# Fitting a nanobody to a surface of mixed chemistry

How does a protein cover a greasy patch that has charges all around it? Burying nonpolar side chains pays, but stripping water from a charge costs energy unless a partner takes its place. That is the problem at this helix-and-loop site, on a bacterial protein containing a calcium/calmodulin-dependent protein kinase II association domain.

Here is the target: MSKRPEEILEAWVSAINSGDVDGVLAMYDEGSVLIPTFSNKMINTPALLREYFEKLAARERLSVSLHRKKVIVQHIRGEVYSMSGLYCWQFDVDDELLSFEARFSYVVDMALPAPILHHHSSQIPRML

And here is the starting nanobody: QVQLVESGGGLVQPGGSLRLSCAASRSFSTGASWGWYRQAPGKERESVASHFGEDFTLYADSVKGRFTISRDNAKNTVYLQMNSLKPEDTAVYYCTTQDRDEKELSWGQGTQVTVSS

The two are predicted to dock like this:
């Protein structure tokens, strides 16, 4: 088959870490839904998606690191896959670099030039 | 709907090179995504290369290190440089694009690449 779905995840991580908002947005299908870590809104339009990632990229020392060994890829049908796992966000809060572990899931269609159809990201619960 | 015109295909010997072009009928934002796809006889169309925004590219494993996607914003054109061509690269090659404000994929008629001695 052509491209592997985990390569989309790697490209997304690289785009976030380089601060390339247009590169990040280019990976999301126009009809995509994002449930983001750092907002209480469901992001379901291109305008809301740009607003979210522009605000996120404006944070000082923003980065995300992927726990690659914990990524689970599931083939759904045709060129559609889900990817689930953990990543760690970092950025400055009041001049202190803080870390925020999050759980994610993506649904991607590898037949599309903008393959991300769905992305859910949430912080790990503090009380378990 | 945007119109896309592919060109640059042809007959080439194994190990040779070709550069495909995809000219668009209008300009696109720096955030647009571009793709090259190919279809061999009797097979499904497959993604070969993608270009996200300004600097991010992704390639099928079968072409990594041999093919390079690039764009020239001034000419509204995307290229696929194909080096070290193999017989299994023989296919009709298509380009496509998606800007954030459009949902529909546009396809040209494609350009034939034949790798044969």

All structures and outcomes here are computational: every change in binding is predicted, not measured. Numbering runs sequentially along each chain and follows no antibody scheme.

At the outset, the nanobody's CDR2 lies across the target's helices, with F52 against I8, A26, M27 and P115. CDR1 and CDR3 reach target D22 and P113, while the framework meets the target's charged N-terminus. At each step, a script mutates the nanobody, and we compare the result with the template, the best design so far.

## 1. S33T+F52G

This pair is disfavored by the calculation, which finds no reliable binding arrangement. In the template, S33 of CDR1 rests on target P113, and F52 covers the nonpolar patch around target M27. Glycine removes that ring entirely, a plausible cause, although the branch added by threonine may also contribute.

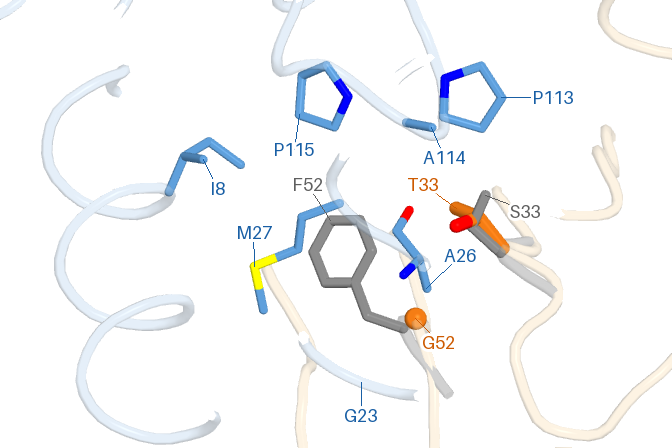
F52G+S33T on the template's pose near target I8, M27 and P113, with old side chains gray, new ones orange and target residues blue. Throughout, dashed lines are the polar contacts of just the one model drawn; the text counts only contacts that most of the models share.

## 2. R100L

R100L is predicted to weaken binding, and the model no longer docks convincingly. This CDR3 arginine forms a salt bridge with target D22 and leans on L25, despite the like charge of target R50 nearby. Leucine offers only nonpolar contact, so the position probably needs reach, a polar tip, or both.

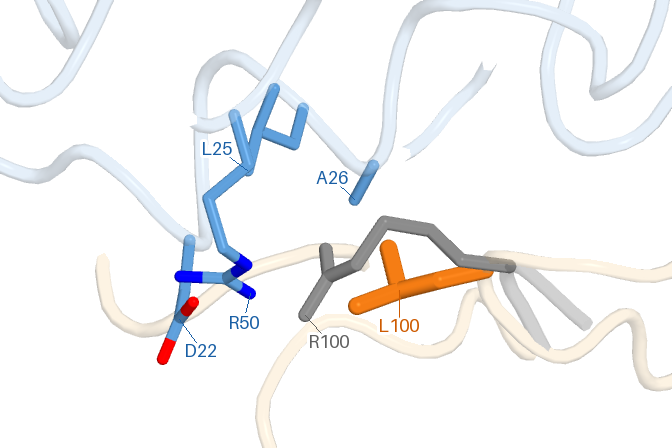
R100L overlaid on the template's pose, with target D22, L25, A26 and R50.

## 3. G31S+L58I

Together, these mutations are expected to help, and they give us a new template. In CDR1, serine settles against target D22, which glycine only grazed. In CDR2, isoleucine keeps leucine's contacts with target K3, E7 and I8 and adds A11. Elsewhere, F56 picks up target G23, R100 reaches P46, and Q98 hydrogen-bonds to D29. The fit looks closer overall, but we cannot divide the credit.

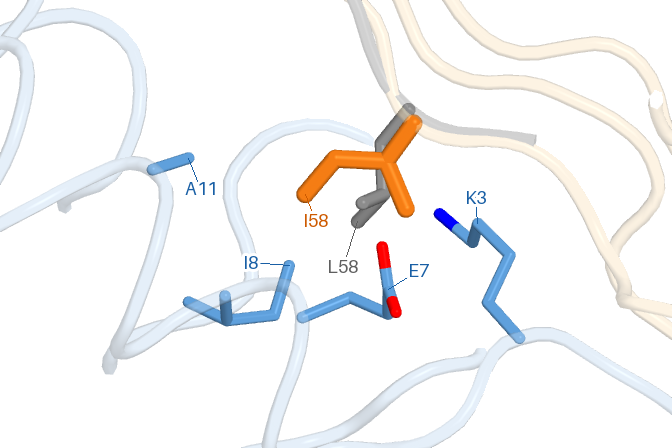
L58I beside target K3, E7, I8 and A11.

## 4. S31N+F52W

By the score, this variant is far inferior, with no dependable pose. Both mutations enlarge a side chain already touching the target: S31 at D22, and F52 at the M27 patch. Crowding is a reasonable guess, at either position or both.

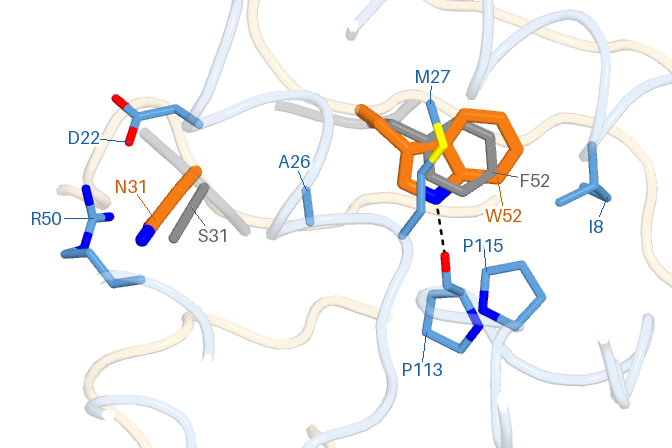
F52W+S31N with target I8, D22, A26, M27 and P115.

## 5. F56I

The calculation favors F56I, and we carry it forward. The CDR2 phenylalanine spreads over target S14, A15, D20, G23 and M27. Isoleucine keeps A15, G23 and M27 but leaves the polar pair, while the nanobody's S31 gains a hydrogen bond to target R50. A compact side chain may cover the nonpolar surface without shielding D20 from water.

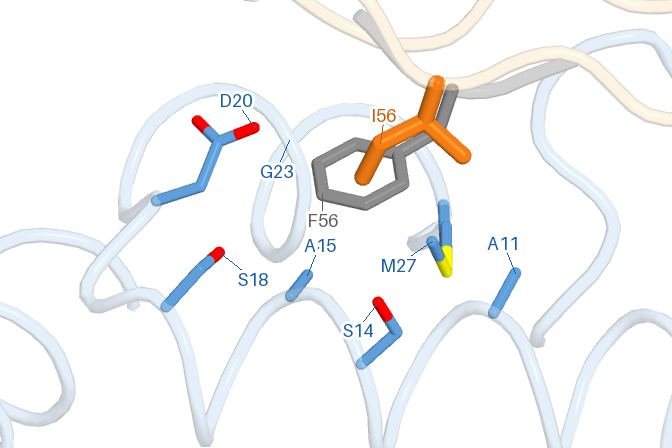
F56I among target S14, A15, D20, G23 and M27.

## 6. I56P+R100S+E104G

These three are expected to hurt badly, and no credible complex emerges. Proline constrains the backbone where I56 meets target A15 and M27. Serine is probably too short to replace R100, which now lies along target L25, E30, P46 and L49. E104 in CDR3 only brushes target E30, though glycine there could loosen the loop.

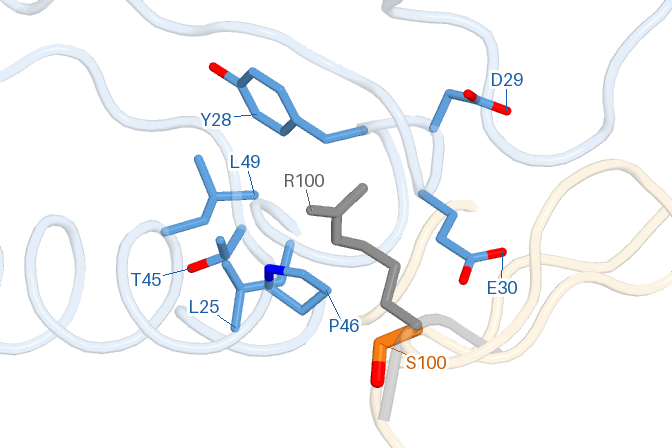
R100S placed on the template's pose, near target L25, E30, P46 and L49.

## 7. S31V+S50D+F52I

The calculation strongly disfavors this combination and cannot place it with confidence. Valine lacks the hydroxyl that S31 offers target R50, and isoleucine removes the flat ring of F52. In CDR2, S50 hydrogen-bonds to target K3. Aspartate might seem a natural partner for that lysine, but any benefit is hidden in this company.

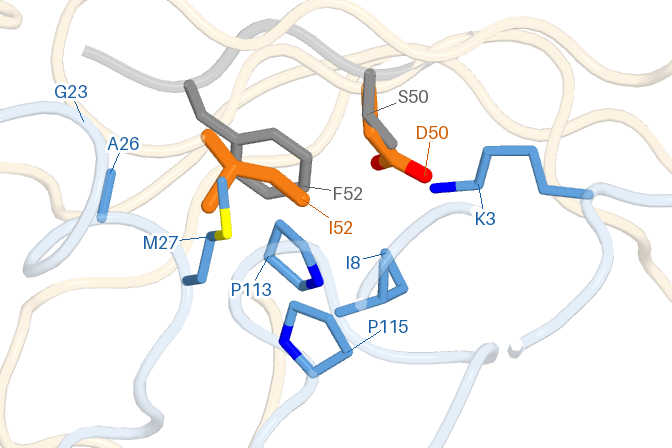
F52I+S50D superimposed on the template's pose, with target K3, I8, M27 and P115.

## 8. S31G+I56F

Restoring these two starting residues is predicted to weaken binding greatly, leaving the pose uncertain. Glycine gives up the side chain that meets target D22 and R50, and the bulky ring returns beside target A15. What remains is the starting nanobody with L58I, which suggests that L58I alone does not account for the gain in step 3.

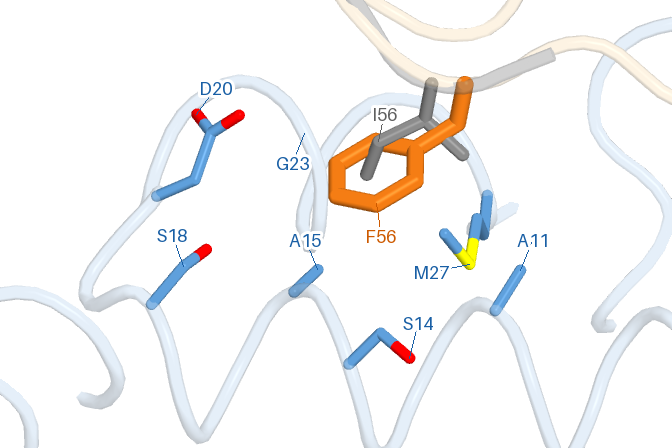
I56F near target S14, A15, D20, G23 and M27.

## 9. S33I

S33I scores as far inferior to the template, and its placement is unresolved. The serine sits against target A26 and hydrogen-bonds to the backbone of P113. Isoleucine is larger, branched and unable to make that bond. The likely trouble is bulk in a narrow space, though this step cannot separate size from polarity.

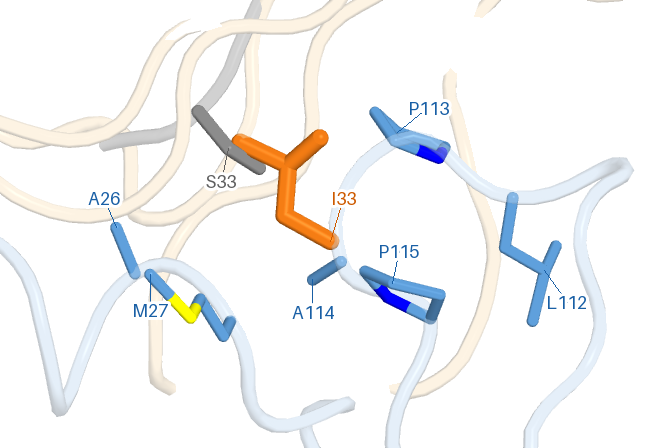
S33I on the template's pose, beside target A26, P113 and A114.

## 10. R100T

On its own, R100T is strongly disfavored by the calculation, with no trustworthy docking. Threonine is polar but short, and presumably cannot span target L25, E30, P46 and L49 as arginine does. Taken with R100L, this points toward a long side chain, perhaps also a positive one.

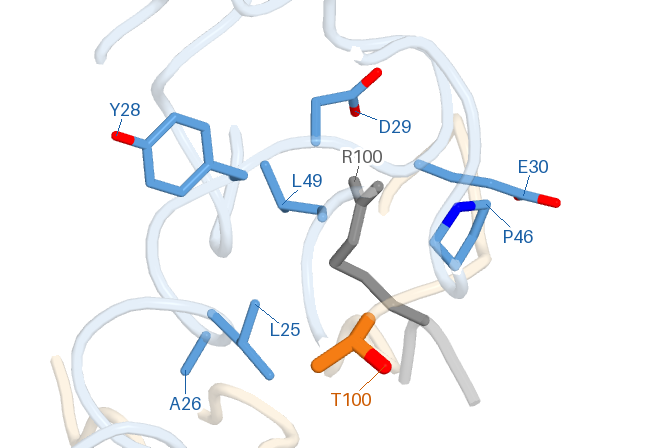
R100T overlaid on the template's pose, with target L25, E30, P46 and L49.

## 11. S31T+R100K

These substitutions are expected to hurt considerably, and no firm pose is found. Threonine retains the hydroxyl that S31 presents to target R50, and lysine retains the charge and much of the reach of R100. Both are conservative, and the template's contacts do not explain so large a loss.

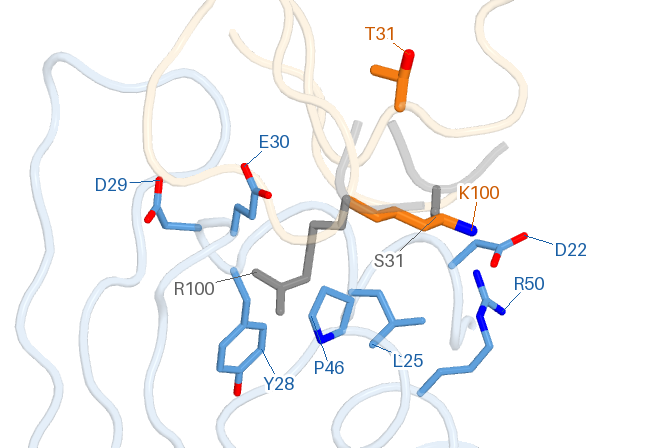
R100K+S31T laid onto the template's pose, near target D22, L25, P46 and R50.

## 12. E54K+D101E

This pair is superior by the score and becomes the template. In CDR2, E54 has no stable partner, whereas lysine just reaches target D20, putting a positive charge near that acid. In CDR3, the longer E101 preserves the salt bridge to target R50.

Around them, S31 trades its hydrogen bond to target R50 for contact with L25, and Q98 bonds to the backbone of target A114. F52 loses target I8, and I56 loses G23. Better charge matching may outweigh those losses, but neither mutation is tested alone.

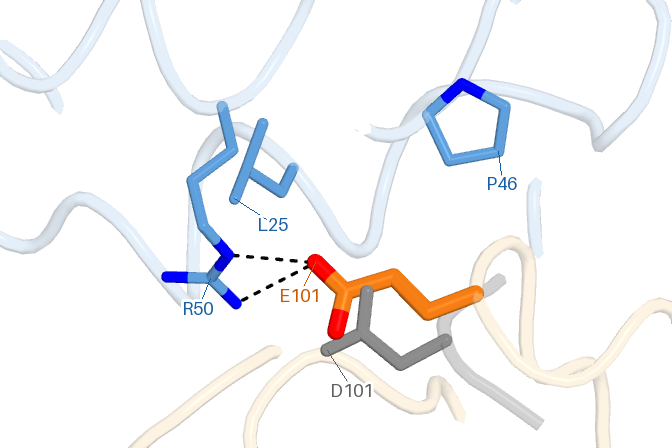
D101E with target L25, P46 and R50.

## 13. G53I+Y59P

Binding is predicted to weaken sharply with these CDR2 mutations, and the complex is poorly defined. G53 skims target D22, G23 and A26, so there may be no room for a side chain. Y59 touches target K3 and E7 only lightly, but proline could distort the backbone next to I58.

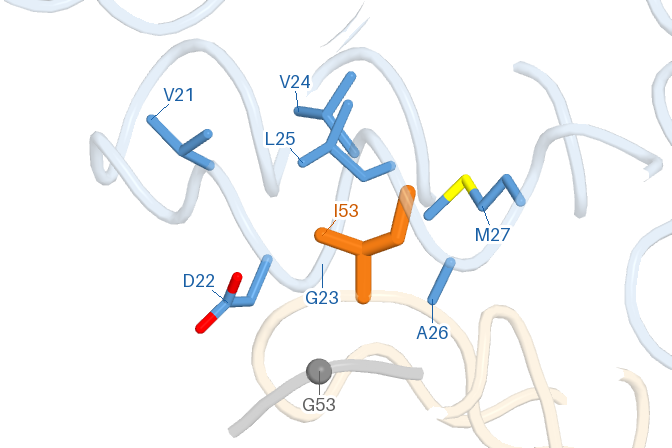
G53I placed on the template's pose, by target D22, G23 and A26.

## 14. G53L+R100H

This variant is heavily disfavored by the calculation and lacks a convincing pose. Leucine again puts bulk where G53 lies close to the target helix. R100 by now touches target Y28, E30, P46 and L49, and hydrogen-bonds to S32 and the backbone of D29 and T45. The shorter, mostly neutral histidine is unlikely to reproduce that network. Either mutation could be responsible.

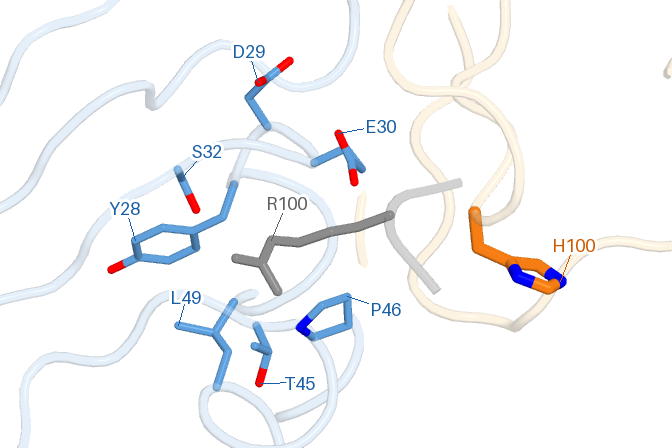
R100H superimposed on the template's pose, with target Y28, D29, S32, T45 and P46.

## 15. G35S+D55W

The score rates this pair far inferior, although it still docks. Serine in CDR1 adds contact with target P113, where glycine has no steady partner. Tryptophan in CDR2 removes the like-charge pairing of D55 with target D20, yet hardly touches that residue. Meanwhile S31 loses target L25, and R100 loses Y28. Perhaps the added bulk shifts the loops, but the contacts explain the drop only partly.

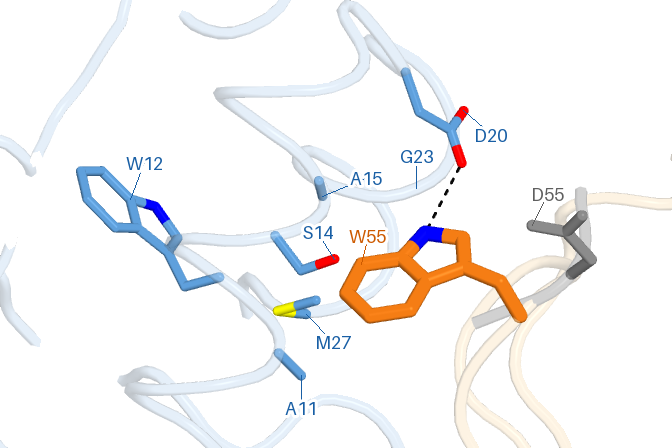
D55W near target A11, S14, A15 and D20.

## 16. S33A+D55G+R100K

This trio is predicted to strengthen binding, and we keep it. Alanine gives up the backbone hydrogen bonds of S33 but nestles against target A26, P113 and A114, suggesting that small size matters more than polarity here. Glycine removes the acid beside target D20 without adding bulk, and K54 now rests against D20. Lysine at 100 hydrogen-bonds to the backbone of target L25 and Y28 and retains P46.

T30 and F52 also add contact with target D22 and G23, respectively, while S31 leaves L25 and framework Y37 loses backbone bonds to target M110 and L112. No single mutation can claim the gain. Recall that R100K also appears in step 11, so its effect may depend on its neighbors.

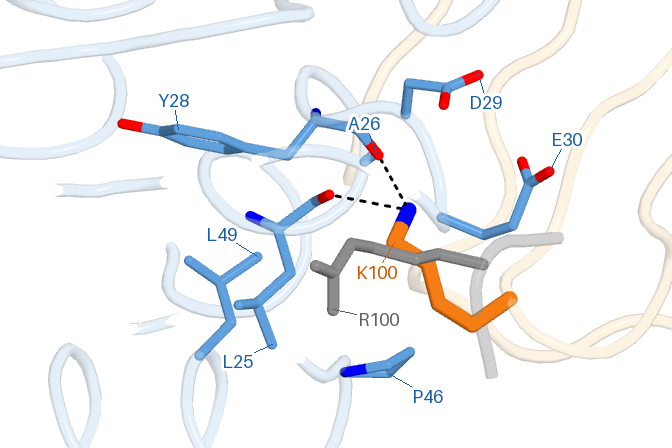
R100K beside target L25, Y28, E30 and P46.

## 17. T30D+S31T

The calculation has no clear preference here, so the template stands. In CDR1, aspartate keeps contact with target D22 but replaces the hydrogen bond of T30 with a like-charge encounter. Threonine at 31 holds D22 and adds target L25. A loss and a gain may be cancelling; at least in this setting, T31 is tolerated.

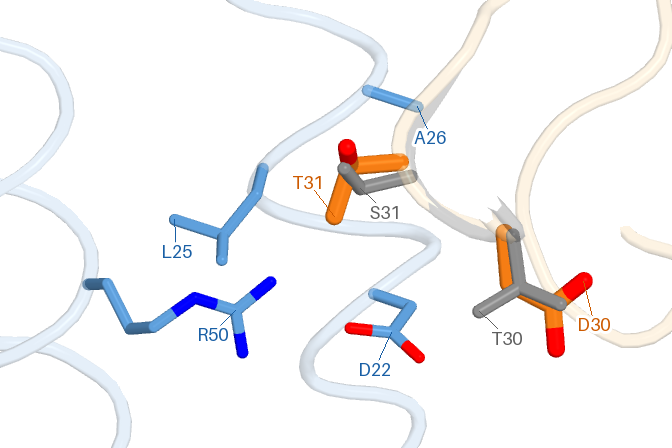
S31T+T30D with target D22, L25, A26 and R50.

## What this target wants

The best design comes from step 16 and carries G31S+S33A+E54K+D55G+F56I+L58I+R100K+D101E. It is predicted to bind far better than the starting nanobody, with a confidently modelled interface.

Its sequence is: QVQLVESGGGLVQPGGSLRLSCAASRSFSTSAAWGWYRQAPGKERESVASHFGKGITIYADSVKGRFTISRDNAKNTVYLQMNSLKPEDTAVYYCTTQDKEEKELSWGQGTQVTVSS

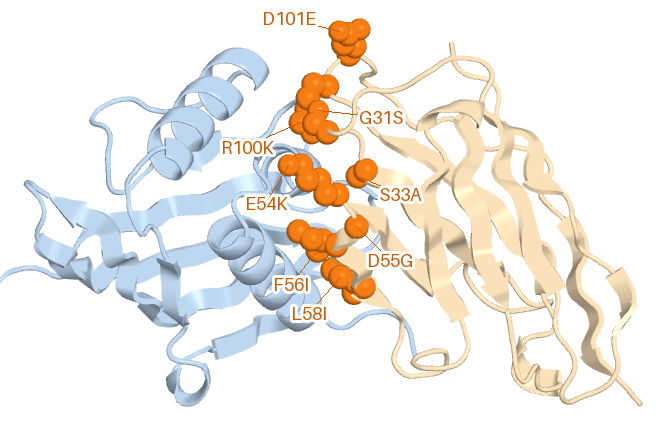
The whole final complex, with the target pale blue, the nanobody pale orange and side chains that differ from the start as orange spheres.

The predictions favor a nonpolar CDR2 surface, with isoleucines at 56 and 58 along the target helix from E7 to A15, and F52 over target A26, M27 and P115. Every variant replacing F52 fares worse, though each carries other mutations. Close to the target, small side chains are preferred: alanine or serine at 33, serine or possibly threonine at 31, and probably glycine at 53.

At the rim, the predictions favor lysine at 54 and glycine at 55 near target D20, and a long, positive side chain at 100 that can reach the target backbone. T30 and Q98 hydrogen-bond to target D22 and D29. The framework contributes too, with S47 joining CDR2's S50 at target K3, Y37 bonding to the backbone of A111, and D61 and K64 pairing with R4 and E7.

What the calculations warn against most directly is bulk at 33 and a shorter, uncharged residue at 100. More tentatively, they disfavor large side chains at 53 and 55 and proline at 56 or 59.